Client: What are we starting from? The target is Gar1, an H/ACA RNA-protein complex protein from Thermogymnomonas acidicola: MLMLEKCEVVSRVGQEIVVRVHNCVKMHARVFDANRREVGRVIRVFGPVASPYALVALNQQADADGLFIRC

The starting antibody Fv is: VH: EVQLVESGGGLVQPGGSLRLSCAASGFTFSKYEMNWVRQAPGKGLEWVSYIFGRIPTMYYADSVKGRFTISRDNAKNSLYLQMNSLRAEDTAVYYCARLPFIYPFDPDDYYGAYWGQGTLVTVSS VL: DIVMTQSPLSLPVTPGEPASISCRSSQSLLDSDGNNHLDWYLQKPGQSPQLLIYLASNRASGVPDRFSGSGSGTDFTLKISRVEAEDVGVYYCMQSYQSITFGQGTRLEIK

Modelled complex:
Amino acid sequence: MLMLEKCEVVSRVGQEIVVRVHNCVKMHARVFDANRREVGRVIRVFGPVASPYALVALNQQADADGLFIRC
Amino acid sequence: EVQLVESGGGLVQPGGSLRLSCAASGFTFSKYEMNWVRQAPGKGLEWVSYIFGRIPTMYYADSVKGRFTISRDNAKNSLYLQMNSLRAEDTAVYYCARLPFIYPFDPDDYYGAYWGQGTLVTVSS
Amino acid sequence: DIVMTQSPLSLPVTPGEPASISCRSSQSLLDSDGNNHLDWYLQKPGQSPQLLIYLASNRASGVPDRFSGSGSGTDFTLKISRVEAEDVGVYYCMQSYQSITFGQGTRLEIK
Repeated sequence: MLMLEKCEVVSRVGQEIVVRVHNCVKMHARVFDANRREVGRVIRVFGPVASPYALVALNQQADADGLFIRC
Repeated sequence: EVQLVESGGGLVQPGGSLRLSCAASGFTFSKYEMNWVRQAPGKGLEWVSYIFGRIPTMYYADSVKGRFTISRDNAKNSLYLQMNSLRAEDTAVYYCARLPFIYPFDPDDYYGAYWGQGTLVTVSS
Repeated sequence: DIVMTQSPLSLPVTPGEPASISCRSSQSLLDSDGNNHLDWYLQKPGQSPQLLIYLASNRASGVPDRFSGSGSGTDFTLKISRVEAEDVGVYYCMQSYQSITFGQGTRLEIK
């Protein structure tokens, strides 16, 4: 059963954000807002194995408040 | 029509510094993640670093962390690699590259790979 | 880092015969959409690398149909149905699932 994990947003420019993630997050994982609407996708996973980050691309209608990643 | 042209290679002593440049044309530079990839003489390809197009985040191979800095100037369509504390094992041809990338909201623009001609860096006493 | 292992490292072939190159990753390259983030490059003598196959099985623009890619997860194969003299060079697999890593290269030579 896949779980949603709350995003810790580190940086944002326009429609892209960098978030801290856990190791369960996959490339192209779906990103959701607080209303369970899909608002983005993981397009890169990078950083140290113990503390990975993800680059997320958001659609233009994305609400930056309360983002979650499907694990 | 896409072109990537590296420059700035040369001969340098161990411990020295060198800055590489890559001039890009034929595409919207700021949309794309850009890479440096190197190849030591007679050896295989080794990824060095990338920098994202819009957000100023970069990542490095362990072999160069703390010594190399990737940067870009989107207004000048230029990519840079500042190389400090150079070692003999950094001797290589350095390529500027735009590598295949999936962008889910505009995927057709991201398929394809483009490499420059490379610039030779020789680290030798 | 994801380790990419190619086999064989040296591949002498007779023109007109098939060739097959294997690439294995230390972790799955399969994303949430079912795409494998595995590309194949050819570096001809004295040239920069050129893309042959992207996402495991898609031929890049201008690449002859004698080149094909297959595989999923951790095991990938590049096949050349009939080797031509112009196919000489070093073949690399590359993963872009997490960071970027190349295989060691497979040198294809005419014997």

Consultant: All structures and outcomes here are computed, and none has been checked by experiment. Numbering is sequential along each chain; binder residues carry VH or VL, and unlabelled residues are Gar1's.

CDR-H2 and CDR-H3 cover strands bearing Val18, Ile43 and Phe46, while CDR-L1 meets Met27 and His28. VH Glu33 forms a salt bridge with Arg44, and VL Asp33 with Arg41.

Client: What happens with VH I55V plus VL S96D?

Consultant: The prediction puts it about level, so the starting design stays. In CDR-H2, the smaller valine trades Ser11, Arg12 and Ile17 for Glu16 and Leu55. In CDR-L3, the aspartate keeps a backbone hydrogen bond to Arg44 and adds a salt bridge, without net benefit.

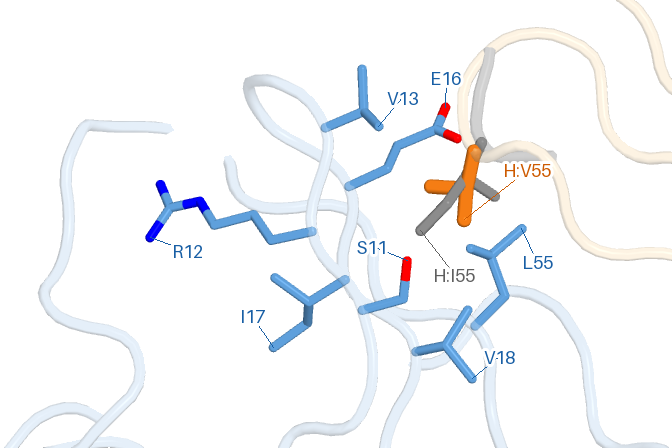
VH I55V near Val13, Glu16 and Val18, with the old side chain gray, the new orange and target residues blue. Only one of the repeated predictions is pictured each time, with dashes for its possible hydrogen bonds; only those that persist from model to model count as bonds in the text.

Client: And VL S32D with VL Q98N?

Consultant: This candidate comes out ahead in the prediction and becomes the current lead. VL Asp32 keeps the backbone pairing with Met27, touches Lys26 and Ala29, and forms a salt bridge with Arg70. VL Asn98 adds Phe46 to the existing Val45 contact. Either replacement could be responsible.

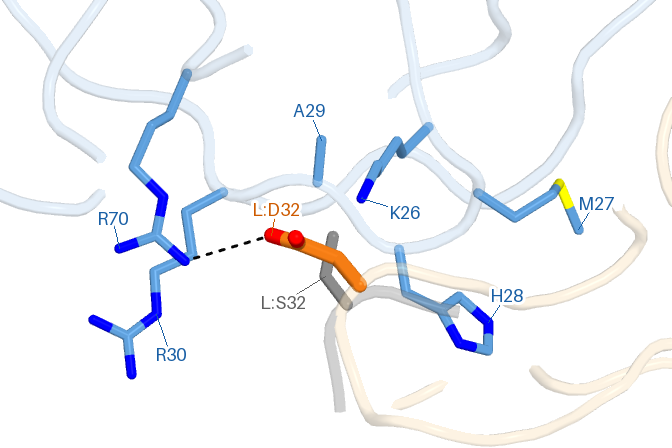
VL S32D beside Lys26, Met27, Ala29 and Arg70.

Client: How about VH R54Q with VL D33E?

Consultant: It lands far behind the current lead in the prediction. VH position 54 only grazes Val13 and Glu16 either way. The longer VL Glu33 still pairs with Arg41 and adds His28, but contacts with Val18, Arg44 and Met27 vanish elsewhere. The fit may shift, though neither replacement can be singled out.

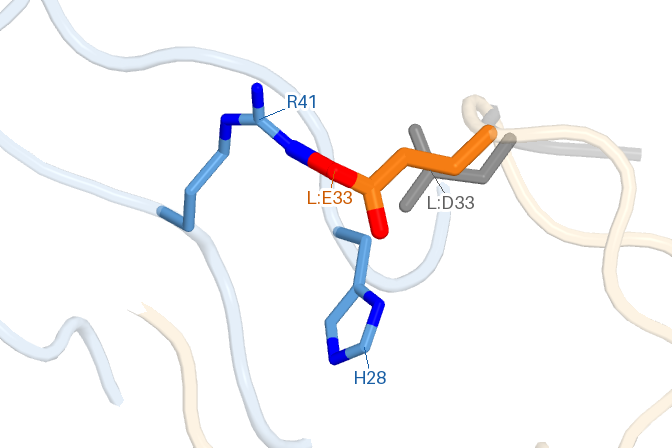
VL D33E with His28 and Arg41.

Client: What if VL D32S restores the serine?

Consultant: That comes out behind in the prediction. Serine still hydrogen-bonds to Met27 but loses Lys26, Ala29 and the Arg70 bridge. This isolates the aspartate's value, probably as a negative charge beside basic residues, and it stays.

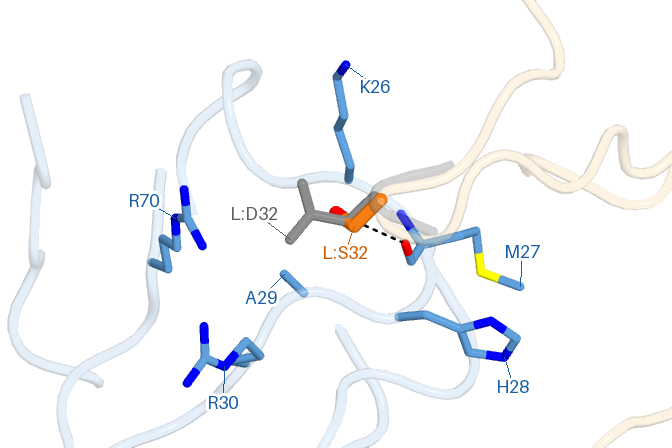
VL D32S near Met27 and Arg70.

Client: What does VH Y59W do?

Consultant: The prediction places it ahead, making it the current lead. In CDR-H2, tryptophan keeps tyrosine's contacts with Phe46 and Gly47 and extends to Pro48. Its broader ring probably covers this nonpolar strand end better.

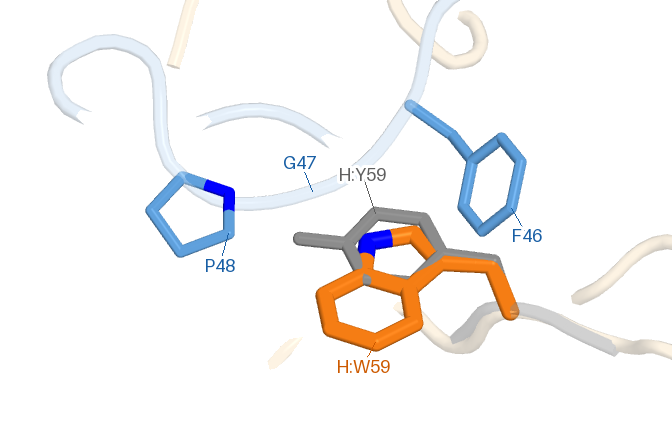
VH Y59W against Phe46, Gly47 and Pro48.

Client: And VL I100W?

Consultant: It falls behind in the prediction and is dropped. In CDR-L3, isoleucine only brushes Arg44, whereas tryptophan rests against it, and VH Ile55 loses Glu16. Bulk may crowd an already well-surrounded arginine.

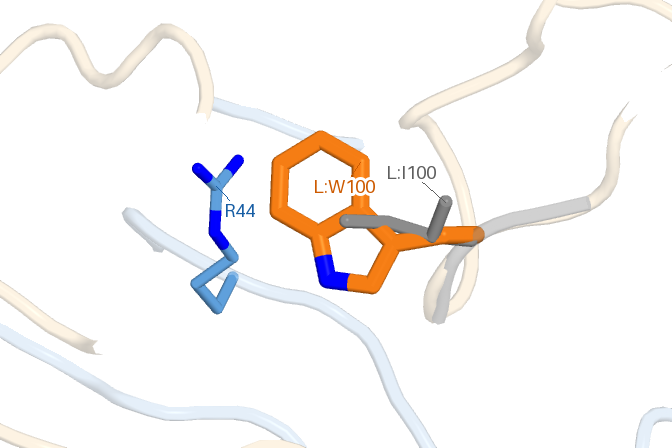
VL I100W beside Arg44.

Client: How does VL H37S fare?

Consultant: About even in the prediction, so the current lead holds. Histidine leans on Met27, while serine scarcely reaches Met27 or His28. The VL Ser96 hydrogen bond to Arg44 also goes. The histidine's contact appears dispensable.

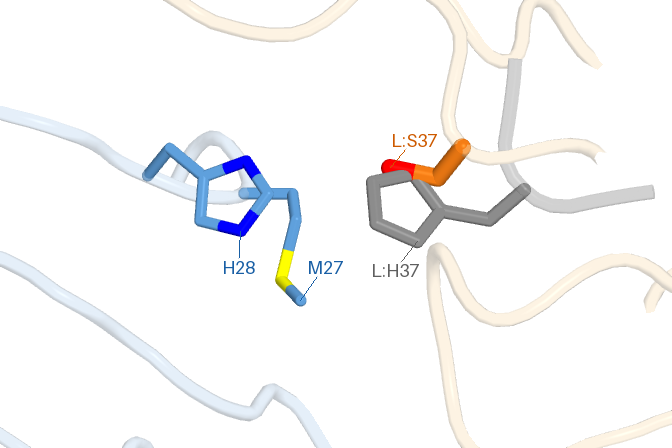
VL H37S near Met27 and His28.

Client: What about VH Y103M with VL S96Y?

Consultant: The pair comes out behind in the prediction. In CDR-H3, methionine keeps Ile43 but loses Ala57, while VL Tyr96 merely preserves the backbone bond to Arg44. A flat ring may suit the Ile43 patch better, but the effects are not separated.

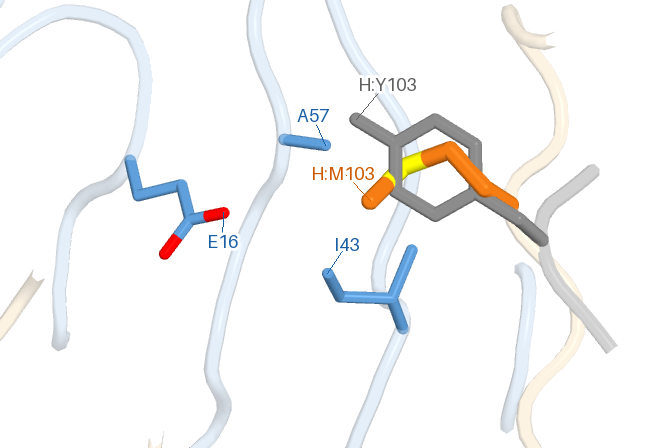
VH Y103M with Glu16, Ile43 and Ala57.

Client: And VH T57Y with VH M58E?

Consultant: Ahead in the prediction, so both join the current lead. VH Tyr57 keeps threonine's Val18 and Phe46 contacts and reaches Val10, while VH Trp59 gains Tyr53. VH position 58 has no lasting target contact before or after. Wider hydrophobic coverage is plausible, though the glutamate may contribute indirectly.

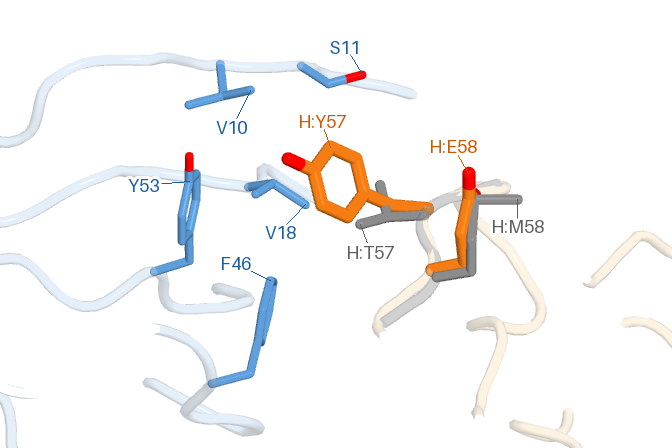
VH T57Y and M58E near Val10, Val18, Phe46 and Tyr53.

Client: What comes of VH E33L?

Consultant: The prediction puts it behind. Leucine in CDR-H1 touches Arg44 but cannot form glutamate's salt bridge. New CDR-H2 contacts do not compensate, suggesting the charge pairing matters.

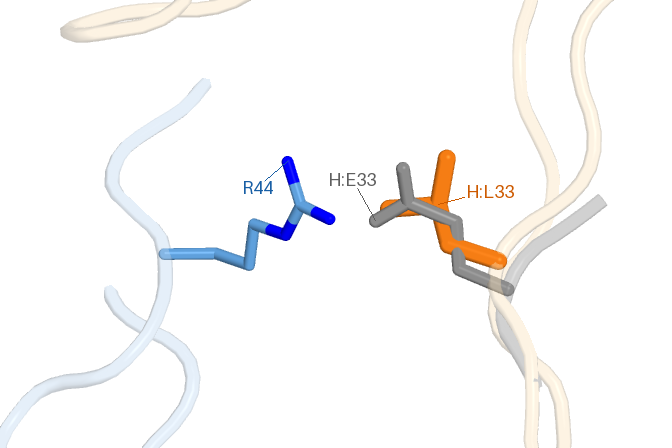
VH E33L beside Arg44.

Client: And VH Y57V with VH W59Y?

Consultant: This candidate trails the current lead in the prediction. Both smaller residues still meet Phe46, but the valine loses Val10 and the tyrosine loses Tyr53. Reduced coverage probably outweighs a hydrogen bond gained between VH Tyr103 and Glu16.

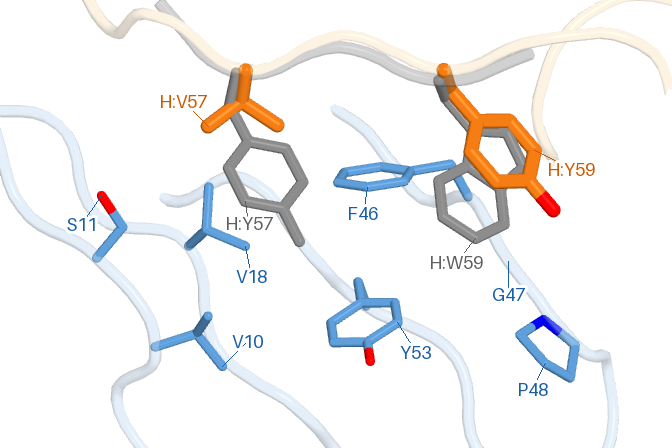
VH Y57V and W59Y near Val10, Phe46 and Tyr53.

Client: How about VH W59H with VL Y97R?

Consultant: It comes out far behind in the prediction. VH His59 holds none of tryptophan's contacts steadily, and VH Tyr57 loses Val10 and Val18. VL Arg97 gives up tyrosine's packing and hydrogen bond at Met27 and brings positive charge near Lys26. Two contact patches erode together, so their shares are unclear.

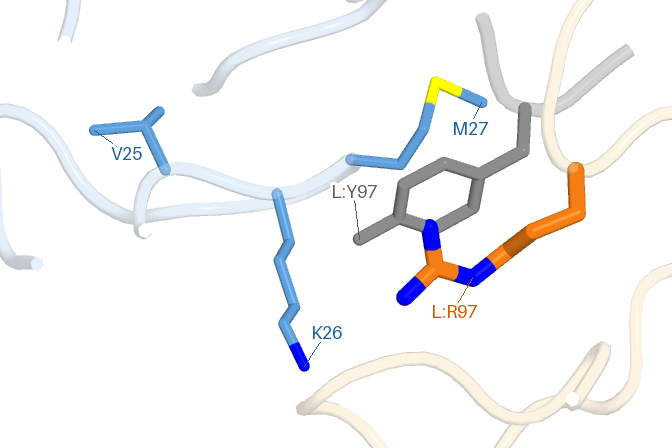
VL Y97R near Val25, Lys26 and Met27.

Client: What if VH E33L accompanies VH I102L?

Consultant: The prediction leaves that far behind. The Arg44 salt bridge disappears again, and VH Tyr50 also loses Arg44. VH Leu102 keeps the His28 contact and adds a backbone hydrogen bond. The deficit exceeds that of E33L alone, which the local contacts do not explain.

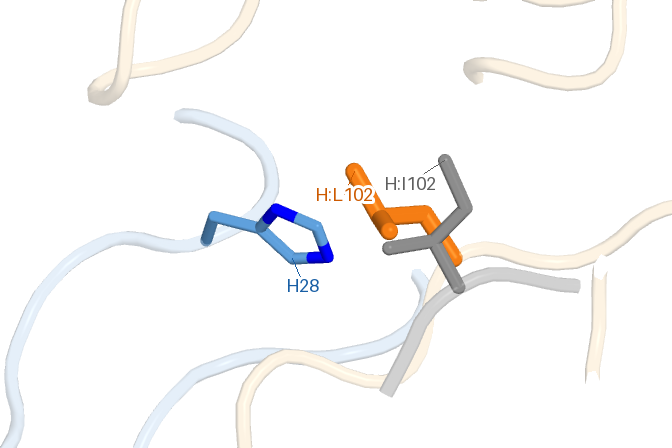
VH I102L beside His28.

Client: And VH W59Y with VL L30V?

Consultant: Behind in the prediction. VH Tyr59 keeps Phe46 and Gly47 but loses Tyr53. VL Val30 just skims Lys26, where leucine has no steady contact, and VL His37 loses Met27. The result fits the earlier preference for tryptophan, although valine could contribute.

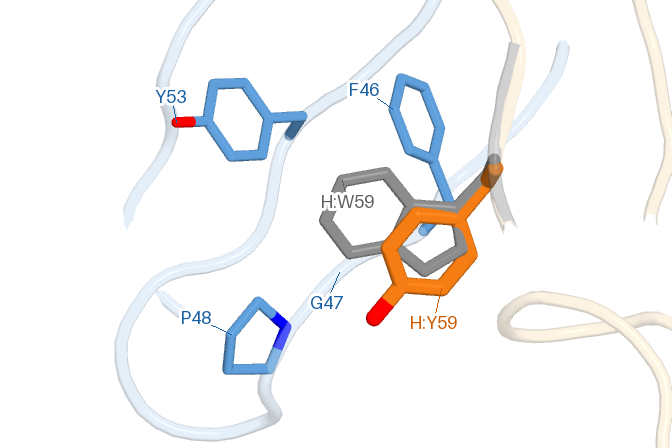
VH W59Y with Phe46, Gly47, Pro48 and Tyr53.

Client: What about VH Y57V with VL L30V?

Consultant: It also comes out behind in the prediction. VH Val57 loses Val10, VH Trp59 trades Tyr53 for Pro48, and VL Val30 only skims Lys26. Tyrosine's reach probably helps, but that replacement never appears alone.

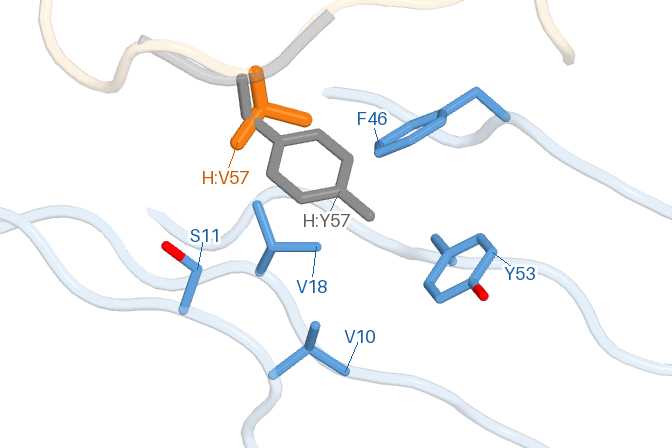
VH Y57V near Val10, Val18, Phe46 and Tyr53.

Client: Which design is best overall?

Consultant: The one carrying VH T57Y, M58E and Y59W with VL S32D and Q98N. It comes out far ahead of the start in the prediction, with moderate confidence in the modelled interface: VH: EVQLVESGGGLVQPGGSLRLSCAASGFTFSKYEMNWVRQAPGKGLEWVSYIFGRIPYEWYADSVKGRFTISRDNAKNSLYLQMNSLRAEDTAVYYCARLPFIYPFDPDDYYGAYWGQGTLVTVSS VL: DIVMTQSPLSLPVTPGEPASISCRSSQSLLDDDGNNHLDWYLQKPGQSPQLLIYLASNRASGVPDRFSGSGSGTDFTLKISRVEAEDVGVYYCMQSYNSITFGQGTRLEIK

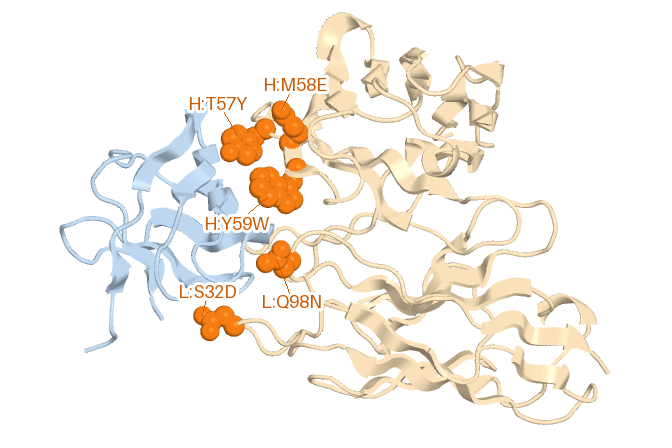
The final complex, with Gar1 pale blue, the binder pale orange and side chains differing from the start as orange spheres.

Client: So what does Gar1 want from a binder?

Consultant: The predictions favor large aromatics over the Val10, Val18, Phe46 and Tyr53 surface: tryptophan at VH 59 and probably tyrosine at VH 57. They favor acidic partners for arginines, with VH Glu33 at Arg44 and VL Asp32 at Arg70. The best design also retains VL Asp33 at Arg41, VH Tyr103 at Ile43 and VL Tyr97 at Met27, though these are only replaced in pairs.

The predictions argue against shrinking those aromatics, removing the charge at VH 33 or VL 32, or placing tryptophan at VL 100. An added contact or salt bridge does not by itself improve predicted binding.